Client: A phenylalanine sits midway along a strand in my target, a GGDEF domain-containing protein from Lactobacillus delbrueckii. What does that site want from a binder?

The target: MDAEKSKFLSENDLLTGIRNRNYYQHEINNLLQAAQESVTYVFCDVNGLHETNNKFGHEAGDRMLIALASELAKSFGQDLSFRFGGDEFLAITLDERLDKVQAKSDQILSNLKKHATTFQSGSSRQRTTT

My starting 66-residue minibinder: QRTRIFILHLPFSGDNKTAVLKAAPKVVDELLELISNDDGDEEDINEKIEKKYEERDEIELELAQQ

Predicted complex (target, then binder):
Amino acid sequence: MDAEKSKFLSENDLLTGIRNRNYYQHEINNLLQAAQESVTYVFCDVNGLHETNNKFGHEAGDRMLIALASELAKSFGQDLSFRFGGDEFLAITLDERLDKVQAKSDQILSNLKKHATTFQSGSSRQRTTT
Amino acid sequence: QRTRIFILHLPFSGDNKTAVLKAAPKVVDELLELISNDDGDEEDINEKIEKKYEERDEIELELAQQ
């Protein structure tokens, strides 16, 4: 494994592409130095992941994890979004008002409910309009 | 299936930034442990999170006075 691939694996979660726990542990103090007024930690977990995997297979659980990571990266940035392993995620945002973080979190939950409902119910229930 | 989101907001000024960020790792580690051990009762976990916000404020005040 060359040095570039080894660095990627040391800093990033392979399934989701966002940062891993190792990157968080080594970079958090540097990342926080830019903050001027606040730091906000956004903790996320995927409840019932084992049940989803048992009912629908591991690919289904993986799609849920990928969807959550994508939503976090869109809202808070890839370099400030982290998967710690299994079903636990963290995002960090600097100098952002709490009400804006709450609104982003509500939107993330709304988007993920659409994914969970579609996944559990099958895609044939969705209607597409052009 | 069910994604839960918990928010810890740590405001500070230039005078207490170092103290707040120095205290935060313990609060963050404790919240991560609470979330990891919680079996889905959001009301109970929200009360524990509010307590950690209060503990942070107490720690911040104590460090700022030193």
């Amino acid at each position: 494994m060359d040095a570039e691939k080894s660095k990627f694996l040391s800093e990033n979660d392979l399934l989701t592409g966002i940062r891993n726990r190792n990157y968080y542990q080594h970079e958090i103090n540097n990342l926080l130095q830019a903050a001027q007024e606040s730091v906000t930690y956004v903790f996320c977990d995927v409840n019932g992941l084992h049940e989803t995997n048992n009912k629908f297979g591991h690919e289904a659980g993986d799609r849920m994890l990928i969807a959550l990571a994508s939503e976090l990266a869109k809202s808070f940035g890839q370099d400030l979004s982290f998967r710690f392993g299994g079903d636990e995620f963290l995002a960090i945002t600097l100098d952002e008002r709490l009400d804006k973080v709450q609104a982003k979190s509500d939107q993330i939950l709304s988007n993920l409910k659409k994914h969970a409902t579609t996944f559990q119910s099958g895609s044939s229930r969705q209607r597409t309009t052009t | 299936q069910r994604t839960r989101i918990f928010i810890l907001h740590l405001p500070f000024s230039g005078d207490n930034k170092t103290a707040v960020l120095k205290a935060a790792p313990k609060v963050v580690d404790e919240l991560l442990e609470l979330i990891s051990n919680d079996d889905g009762d959001e009301e109970d976990i929200n009360e524990k999170i509010e307590k950690k916000y209060e503990e942070r404020d107490e720690i911040e005040l104590e460090l700022a006075q030193q």

Consultant: The structures and binding effects here are all computed predictions, not measurements. The binder's first strand pairs with the target strand carrying that phenylalanine, Phe43, and its first helix lies alongside. Each variant is compared with the template, the best design so far. Swaps are always in the binder, and their contact partners are target residues.

Client: What would you expect from leucine 8 to tyrosine, phenylalanine 12 to methionine and isoleucine 35 to valine? Leu8 touches Tyr41, Phe12 the Ala35–Ser38 stretch, and Ile35 both Phe43 and Asp45.

Consultant: Expect weaker binding. Tyr8 keeps its partner and Met12 adds Val39, but the shorter Val35 loses Asp45. No single swap can be blamed.

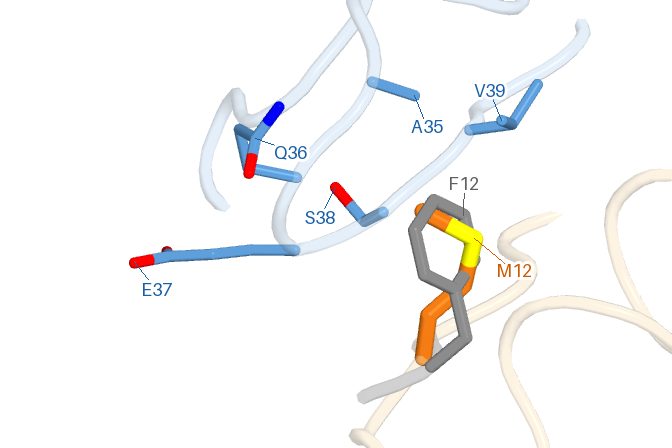
Phenylalanine 12 to methionine beside target Ala35–Val39, with the old side chain gray, the new orange and target residues blue. Each close-up shows one of several predicted models, with close polar atoms joined by dashes; the text counts only contacts that most of the models share.

Client: What is the expected outcome of threonine 3 to valine, glycine 14 to lysine and leucine 31 to methionine? Thr3 sits among Leu68, Leu109 and Leu112, Gly14 has no stable partner, and Leu31 meets Phe43.

Consultant: Improved predicted binding, so this becomes the template. The partners stay the same. Valine replaces a hydroxyl with a methyl, which plausibly suits a leucine pocket, though the other swaps may contribute.

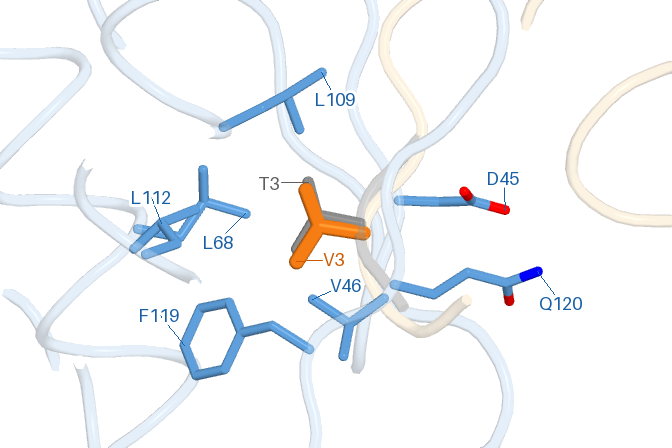
Threonine 3 to valine among target Leu68, Leu109 and Leu112.

Client: Are phenylalanine 12 to tryptophan, serine 36 to aspartate and glutamate 42 to glutamine deleterious? Phe12 covers Ala35–Ser38, Ser36 hydrogen-bonds to Glu88, and Glu42 makes no lasting contact.

Consultant: Yes, they are predicted to be. Trp12 adds Val39 and a hydrogen bond to Gln36's backbone, but Asp36 puts a negative charge near Glu88, probably repelling it.

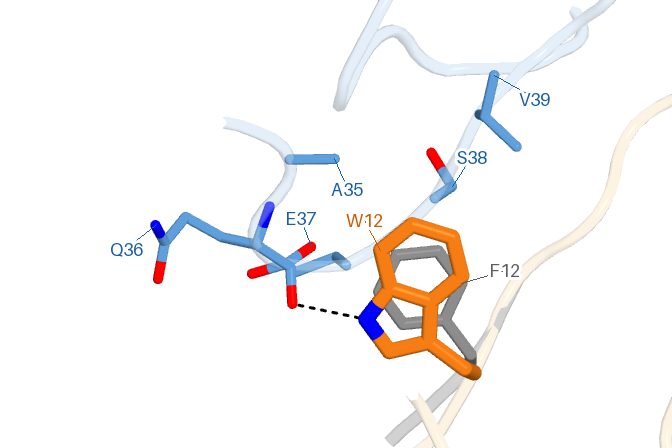
Phenylalanine 12 to tryptophan against target Ala35–Val39.

Client: Do phenylalanine 6 to leucine, lysine 17 to tyrosine and alanine 24 to proline compromise recognition? Phe6 rests on Phe43, Lys17 bonds to the backbone of Gln33 and Ala35, and Ala24 meets Tyr41.

Consultant: Yes, modelled recognition suffers badly. All those side-chain contacts go and the binder shifts. Proline may also distort the binder's helix.

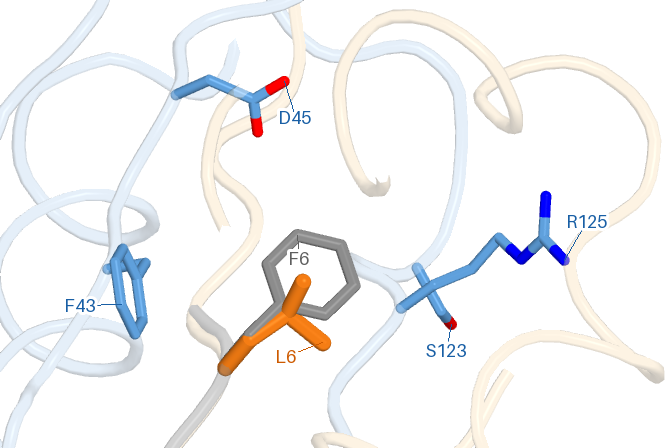
Phenylalanine 6 to leucine near target Phe43 and Asp45.

Client: Could you check whether phenylalanine 12 to tryptophan, leucine 32 to isoleucine and glutamate 50 to aspartate make a stronger partner? Phe12 lies along Ala35–Ser38, binder Leu32 touches Phe43 and Phe84, and Glu50 lacks a regular partner.

Consultant: They make a weaker one, by prediction. Trp12 adds Val39 and Ile32 adds Glu88, but the binder moves and its Lys17 loses Gln33. Extra contacts need not mean a better fit.

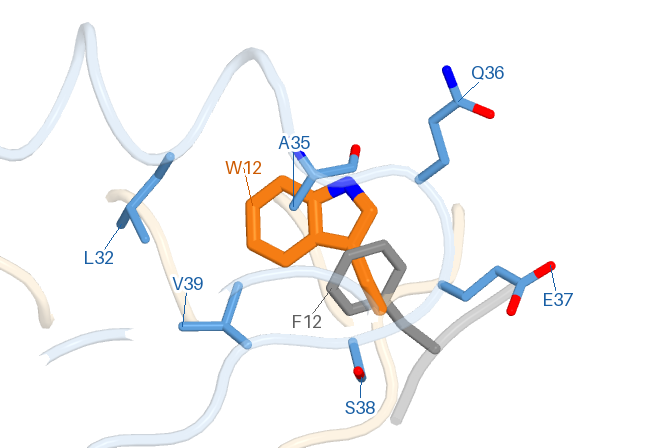
Phenylalanine 12 to tryptophan near target Leu32 and Ala35–Val39.

Client: With isoleucine 7 to leucine, methionine 31 to asparagine and isoleucine 35 to valine, is binding tightened or loosened? Ile7 touches Val101 and Gln102; the others meet Phe43, and Ile35 also Asp45.

Consultant: Greatly loosened, in the prediction. The pose changes and Leu7 adds Val42 and Leu98, but Val35 leaves Phe43 while polar Asn31 stays against it. Poorer hydrophobic cover for that ring is a likely cost.

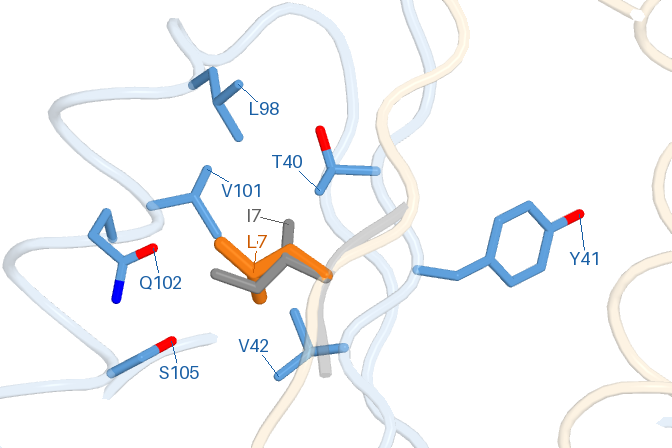
Isoleucine 7 to leucine among target Val42, Leu98, Val101 and Gln102.

Client: What would you expect from isoleucine 7 to asparagine, phenylalanine 12 to asparagine and glycine 40 to leucine? Ile7 meets Val101 and Gln102, Phe12 covers Ala35–Ser38, and Gly40 grazes Asn47.

Consultant: Expect weaker binding. Asn7 trades its packing for a hydrogen bond to Thr40, while Asn12 and Leu40 hold nothing consistently. The binder shifts, perhaps for want of two hydrophobic anchors.

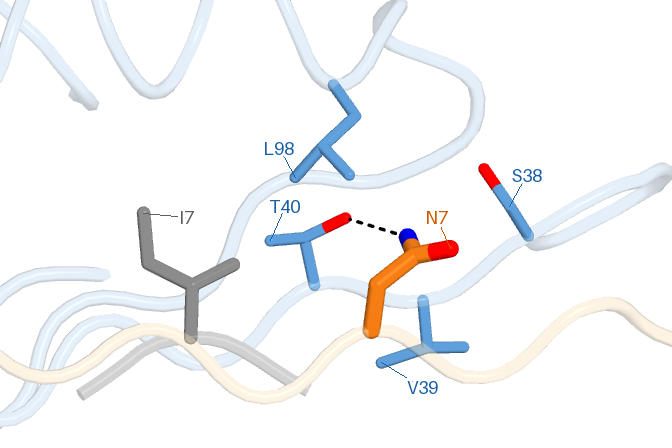
Isoleucine 7 to asparagine near target Thr40 and Leu98, with the old binder overlaid on the new pose.

Client: What is the expected outcome of arginine 4 to methionine, phenylalanine 6 to leucine and leucine 10 to arginine? Arg4 forms a salt bridge with Asp45, Phe6 meets Phe43, and Leu10 touches Val39 and Tyr41.

Consultant: Predicted binding is about unchanged, and the template stays. The bridge and position 10's packing vanish, but the repositioned strand gains backbone bonds to target Gly122 and Thr129, which may compensate.

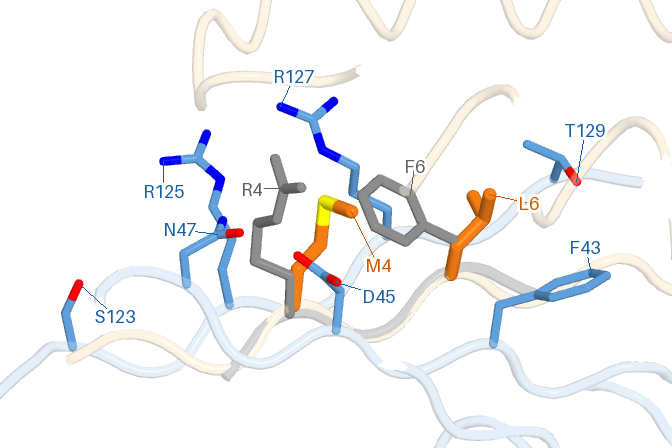
Arginine 4 to methionine and phenylalanine 6 to leucine near target Phe43, Asp45 and Thr129.

Client: Are arginine 4 to tyrosine, phenylalanine 6 to lysine and leucine 21 to isoleucine deleterious? Arg4 pairs with Asp45, Phe6 with Phe43, and Leu21 with target Leu32 and Val39.

Consultant: Yes, computed binding falls. Tyr4 leans on Asn47 without a salt bridge, Lys6 keeps only its backbone bond, and Ile21 loses Val39. This time nothing seems to offset the losses.

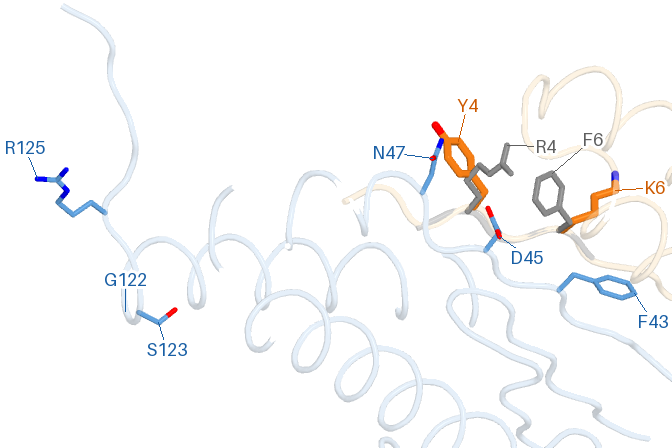
Arginine 4 to tyrosine and phenylalanine 6 to lysine near target Phe43, Asp45 and Asn47.

Client: Do arginine 2 to tyrosine, isoleucine 7 to arginine and leucine 21 to aspartate compromise recognition? Arg2 has a backbone bond with Asn47, Ile7 meets Val101 and Gln102, and Leu21 meets target Leu32 and Val39.

Consultant: Yes, predicted recognition declines. Tyr2 adds packing against Asn47, and Arg7 reaches Leu98 and Ser105, but Asp21 loses Val39. Putting charges on two largely hydrophobic patches is probably costly.

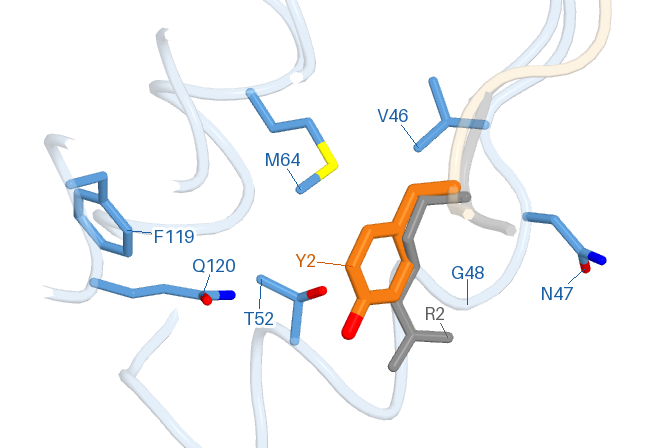
Arginine 2 to tyrosine beside target Val46, Asn47 and Gly48.

Client: Would valine 3 to threonine, leucine 10 to aspartate and alanine 24 to glutamine give a stronger partner? Val3 occupies the leucine pocket, Leu10 touches Val39 and Tyr41, and Ala24 meets Tyr41.

Consultant: No, a weaker one is predicted. In an altered pose, Asp10 exchanges its packing for a salt bridge with Arg127, and Gln24 adds target Leu32. Thr3 returns a hydroxyl to the pocket, possibly undoing the earlier gain.

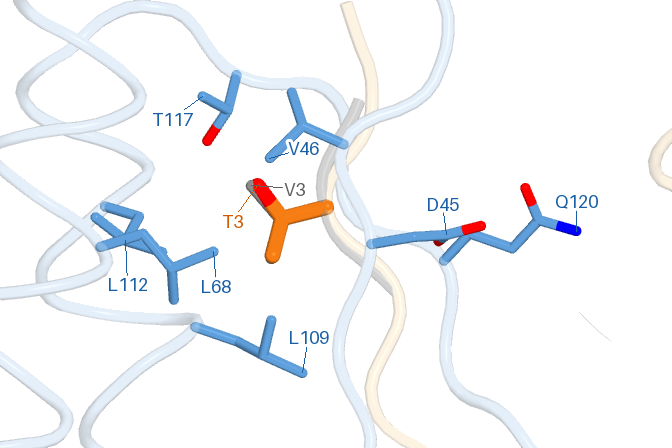
Valine 3 to threonine among target Leu68, Leu109 and Leu112.

Client: With isoleucine 5 to valine, methionine 31 to lysine and aspartate 57 to glutamate, is binding tightened or loosened? Ile5 touches Cys44, Ser105, Ile108 and Leu109, Met31 meets Phe43, and Asp57 has no consistent partner.

Consultant: Loosened, as modelled. Val5 falls short of Ser105 and Ile108, and Lys31 brings a charge near Phe43. Either could explain it.

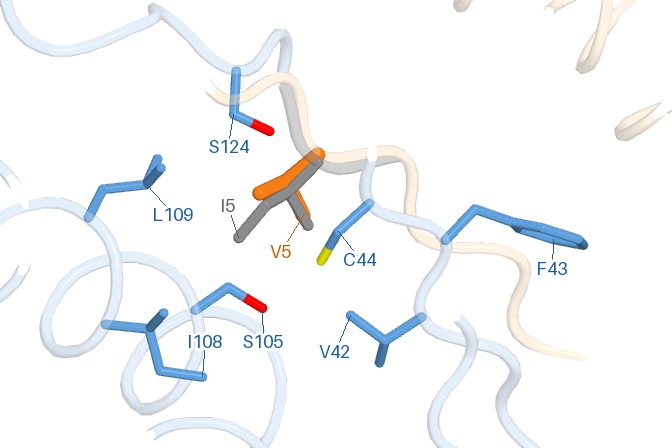
Isoleucine 5 to valine among target Cys44, Ser105, Ile108 and Leu109.

Client: What would you expect from glutamine 1 to proline, leucine 10 to alanine and asparagine 46 to glutamine? Gln1 brushes Asn47, Leu10 meets Val39 and Tyr41, and Asn46 has no firm contact.

Consultant: Expect much stronger binding; this becomes the template. Pro1 nestles against Val46, Thr52 and Met64, while Ala10 keeps only Val39. The binder's helix gains contacts with target Tyr24, Ala35 and Tyr41, though its strand packs less against Phe43. Proline's nonpolar ring may supply an anchor and alanine may let the helix settle, but their effects aren't separated.

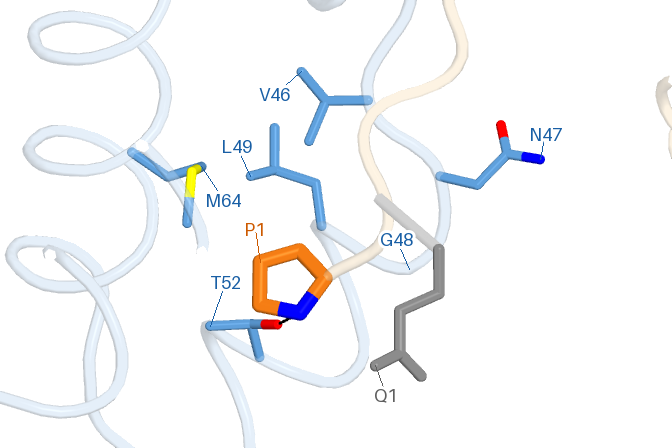
Glutamine 1 to proline near target Val46, Thr52 and Met64, with the old binder overlaid on the new pose.

Client: What is the expected outcome of methionine 31 to valine, leucine 32 to methionine and glutamine 65 to arginine? The first two touch Phe43, binder Leu32 also meets Phe84, and Gln65 has no stable partner.

Consultant: Diminished predicted binding. Those contacts persist and Met32 adds Leu90, but binder Leu21 loses Ala35 and Val39, and binder Val27 loses Tyr41. The helix may sit less snugly.

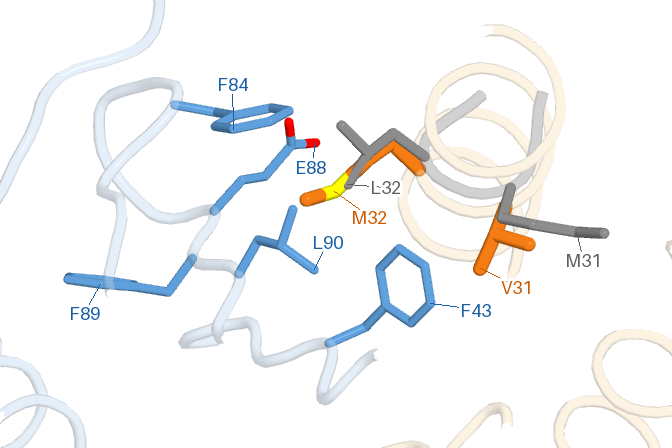
Leucine 32 to methionine and methionine 31 to valine near target Phe43, Phe84 and Leu90.

Client: Are alanine 10 to phenylalanine, valine 20 to threonine and proline 25 to valine deleterious? Ala10 meets Val39, Val20 skims Val39 and Tyr41, and Pro25 skims Tyr24, Ile28 and Asn29.

Consultant: Yes, severely, by prediction. Phe10 reaches Tyr41, Thr20 disengages and Val25 stays marginal. Binder Leu8 loses its packing with Tyr41 and binder Leu21 with Ala35, suggesting that the new ring crowds its neighbours.

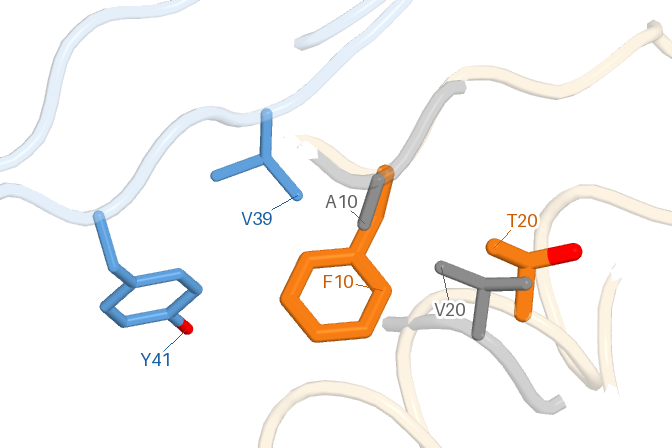
Alanine 10 to phenylalanine and valine 20 to threonine beside target Val39 and Tyr41.

Client: Do arginine 4 to lysine, alanine 24 to arginine and aspartate 39 to leucine compromise recognition? Arg4 bridges to Asp45 and touches Asn47, Ala24 meets Tyr41, and Asp39 hydrogen-bonds to Asn47.

Consultant: Yes, predicted recognition drops sharply. Lys4 keeps the charge but not the bridge, Leu39 loses the hydrogen bond, and Arg24 presses on target Leu32 and Tyr41. Lost polar links and added bulk may both matter.

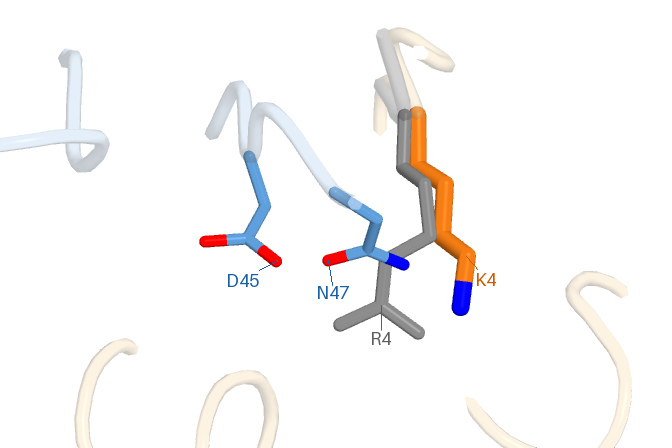
Arginine 4 to lysine beside target Asp45 and Asn47.

Client: Would arginine 2 to glutamate, phenylalanine 6 to asparagine and leucine 8 to glutamate give a stronger partner? Their backbones pair with Asn47, Phe43 and Tyr41 respectively, and Leu8's side chain also meets Tyr41.

Consultant: No, a far weaker one is predicted. Those contacts survive, but binder Ile5 loses Ile108, Leu21 loses Ala35, and Ile35 loses Phe43. A more polar, acidic strand probably suits this aromatic face poorly.

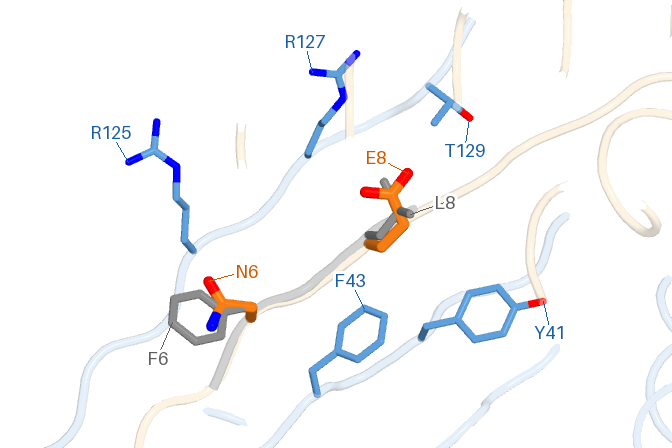
Leucine 8 to glutamate and phenylalanine 6 to asparagine near target Tyr41 and Phe43.

Client: Which design comes out best overall?

Consultant: The one carrying Val3, Lys14 and Met31, followed by Pro1, Ala10 and Gln46. Its predicted binding is far better than the starting design's, with a confidently modelled interface.

Its sequence: PRVRIFILHAPFSKDNKTAVLKAAPKVVDEMLELISNDDGDEEDIQEKIEKKYEERDEIELELAQQ

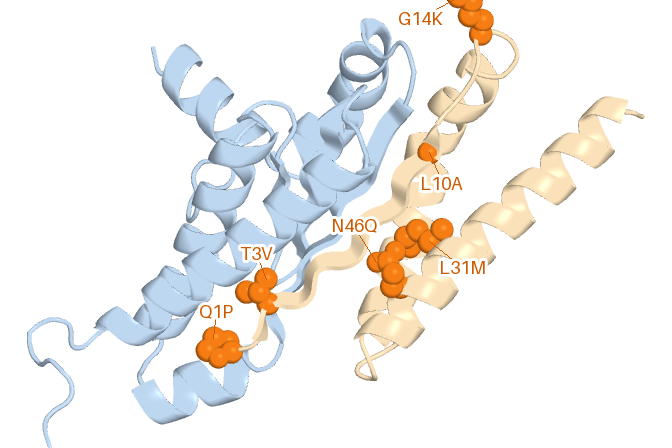
The final complex, with the target pale blue, the binder pale orange and side chains that differ from the start as orange spheres.

Client: So what does this target want?

Consultant: The predictions favor a binder strand paired along target Val39 to Asn47. Nonpolar Pro1, Val3, Ile5 and Ile7 face the target's helices, Arg4 reaches Asp45, and Leu8 meets Tyr41. A small Ala10 follows, then Phe12 against the target's loop. On the binder's helix, they favor a small residue at 24 and hydrophobic Met31, Leu32 and Ile35 around target Phe43.

Because the swaps come in groups, each preference is an inference. The predictions generally disfavor polar or charged groups on the hydrophobic patches, shorter side chains at binder positions 5 and 35, bulk at 10 or 24, and an acid beside target Glu88.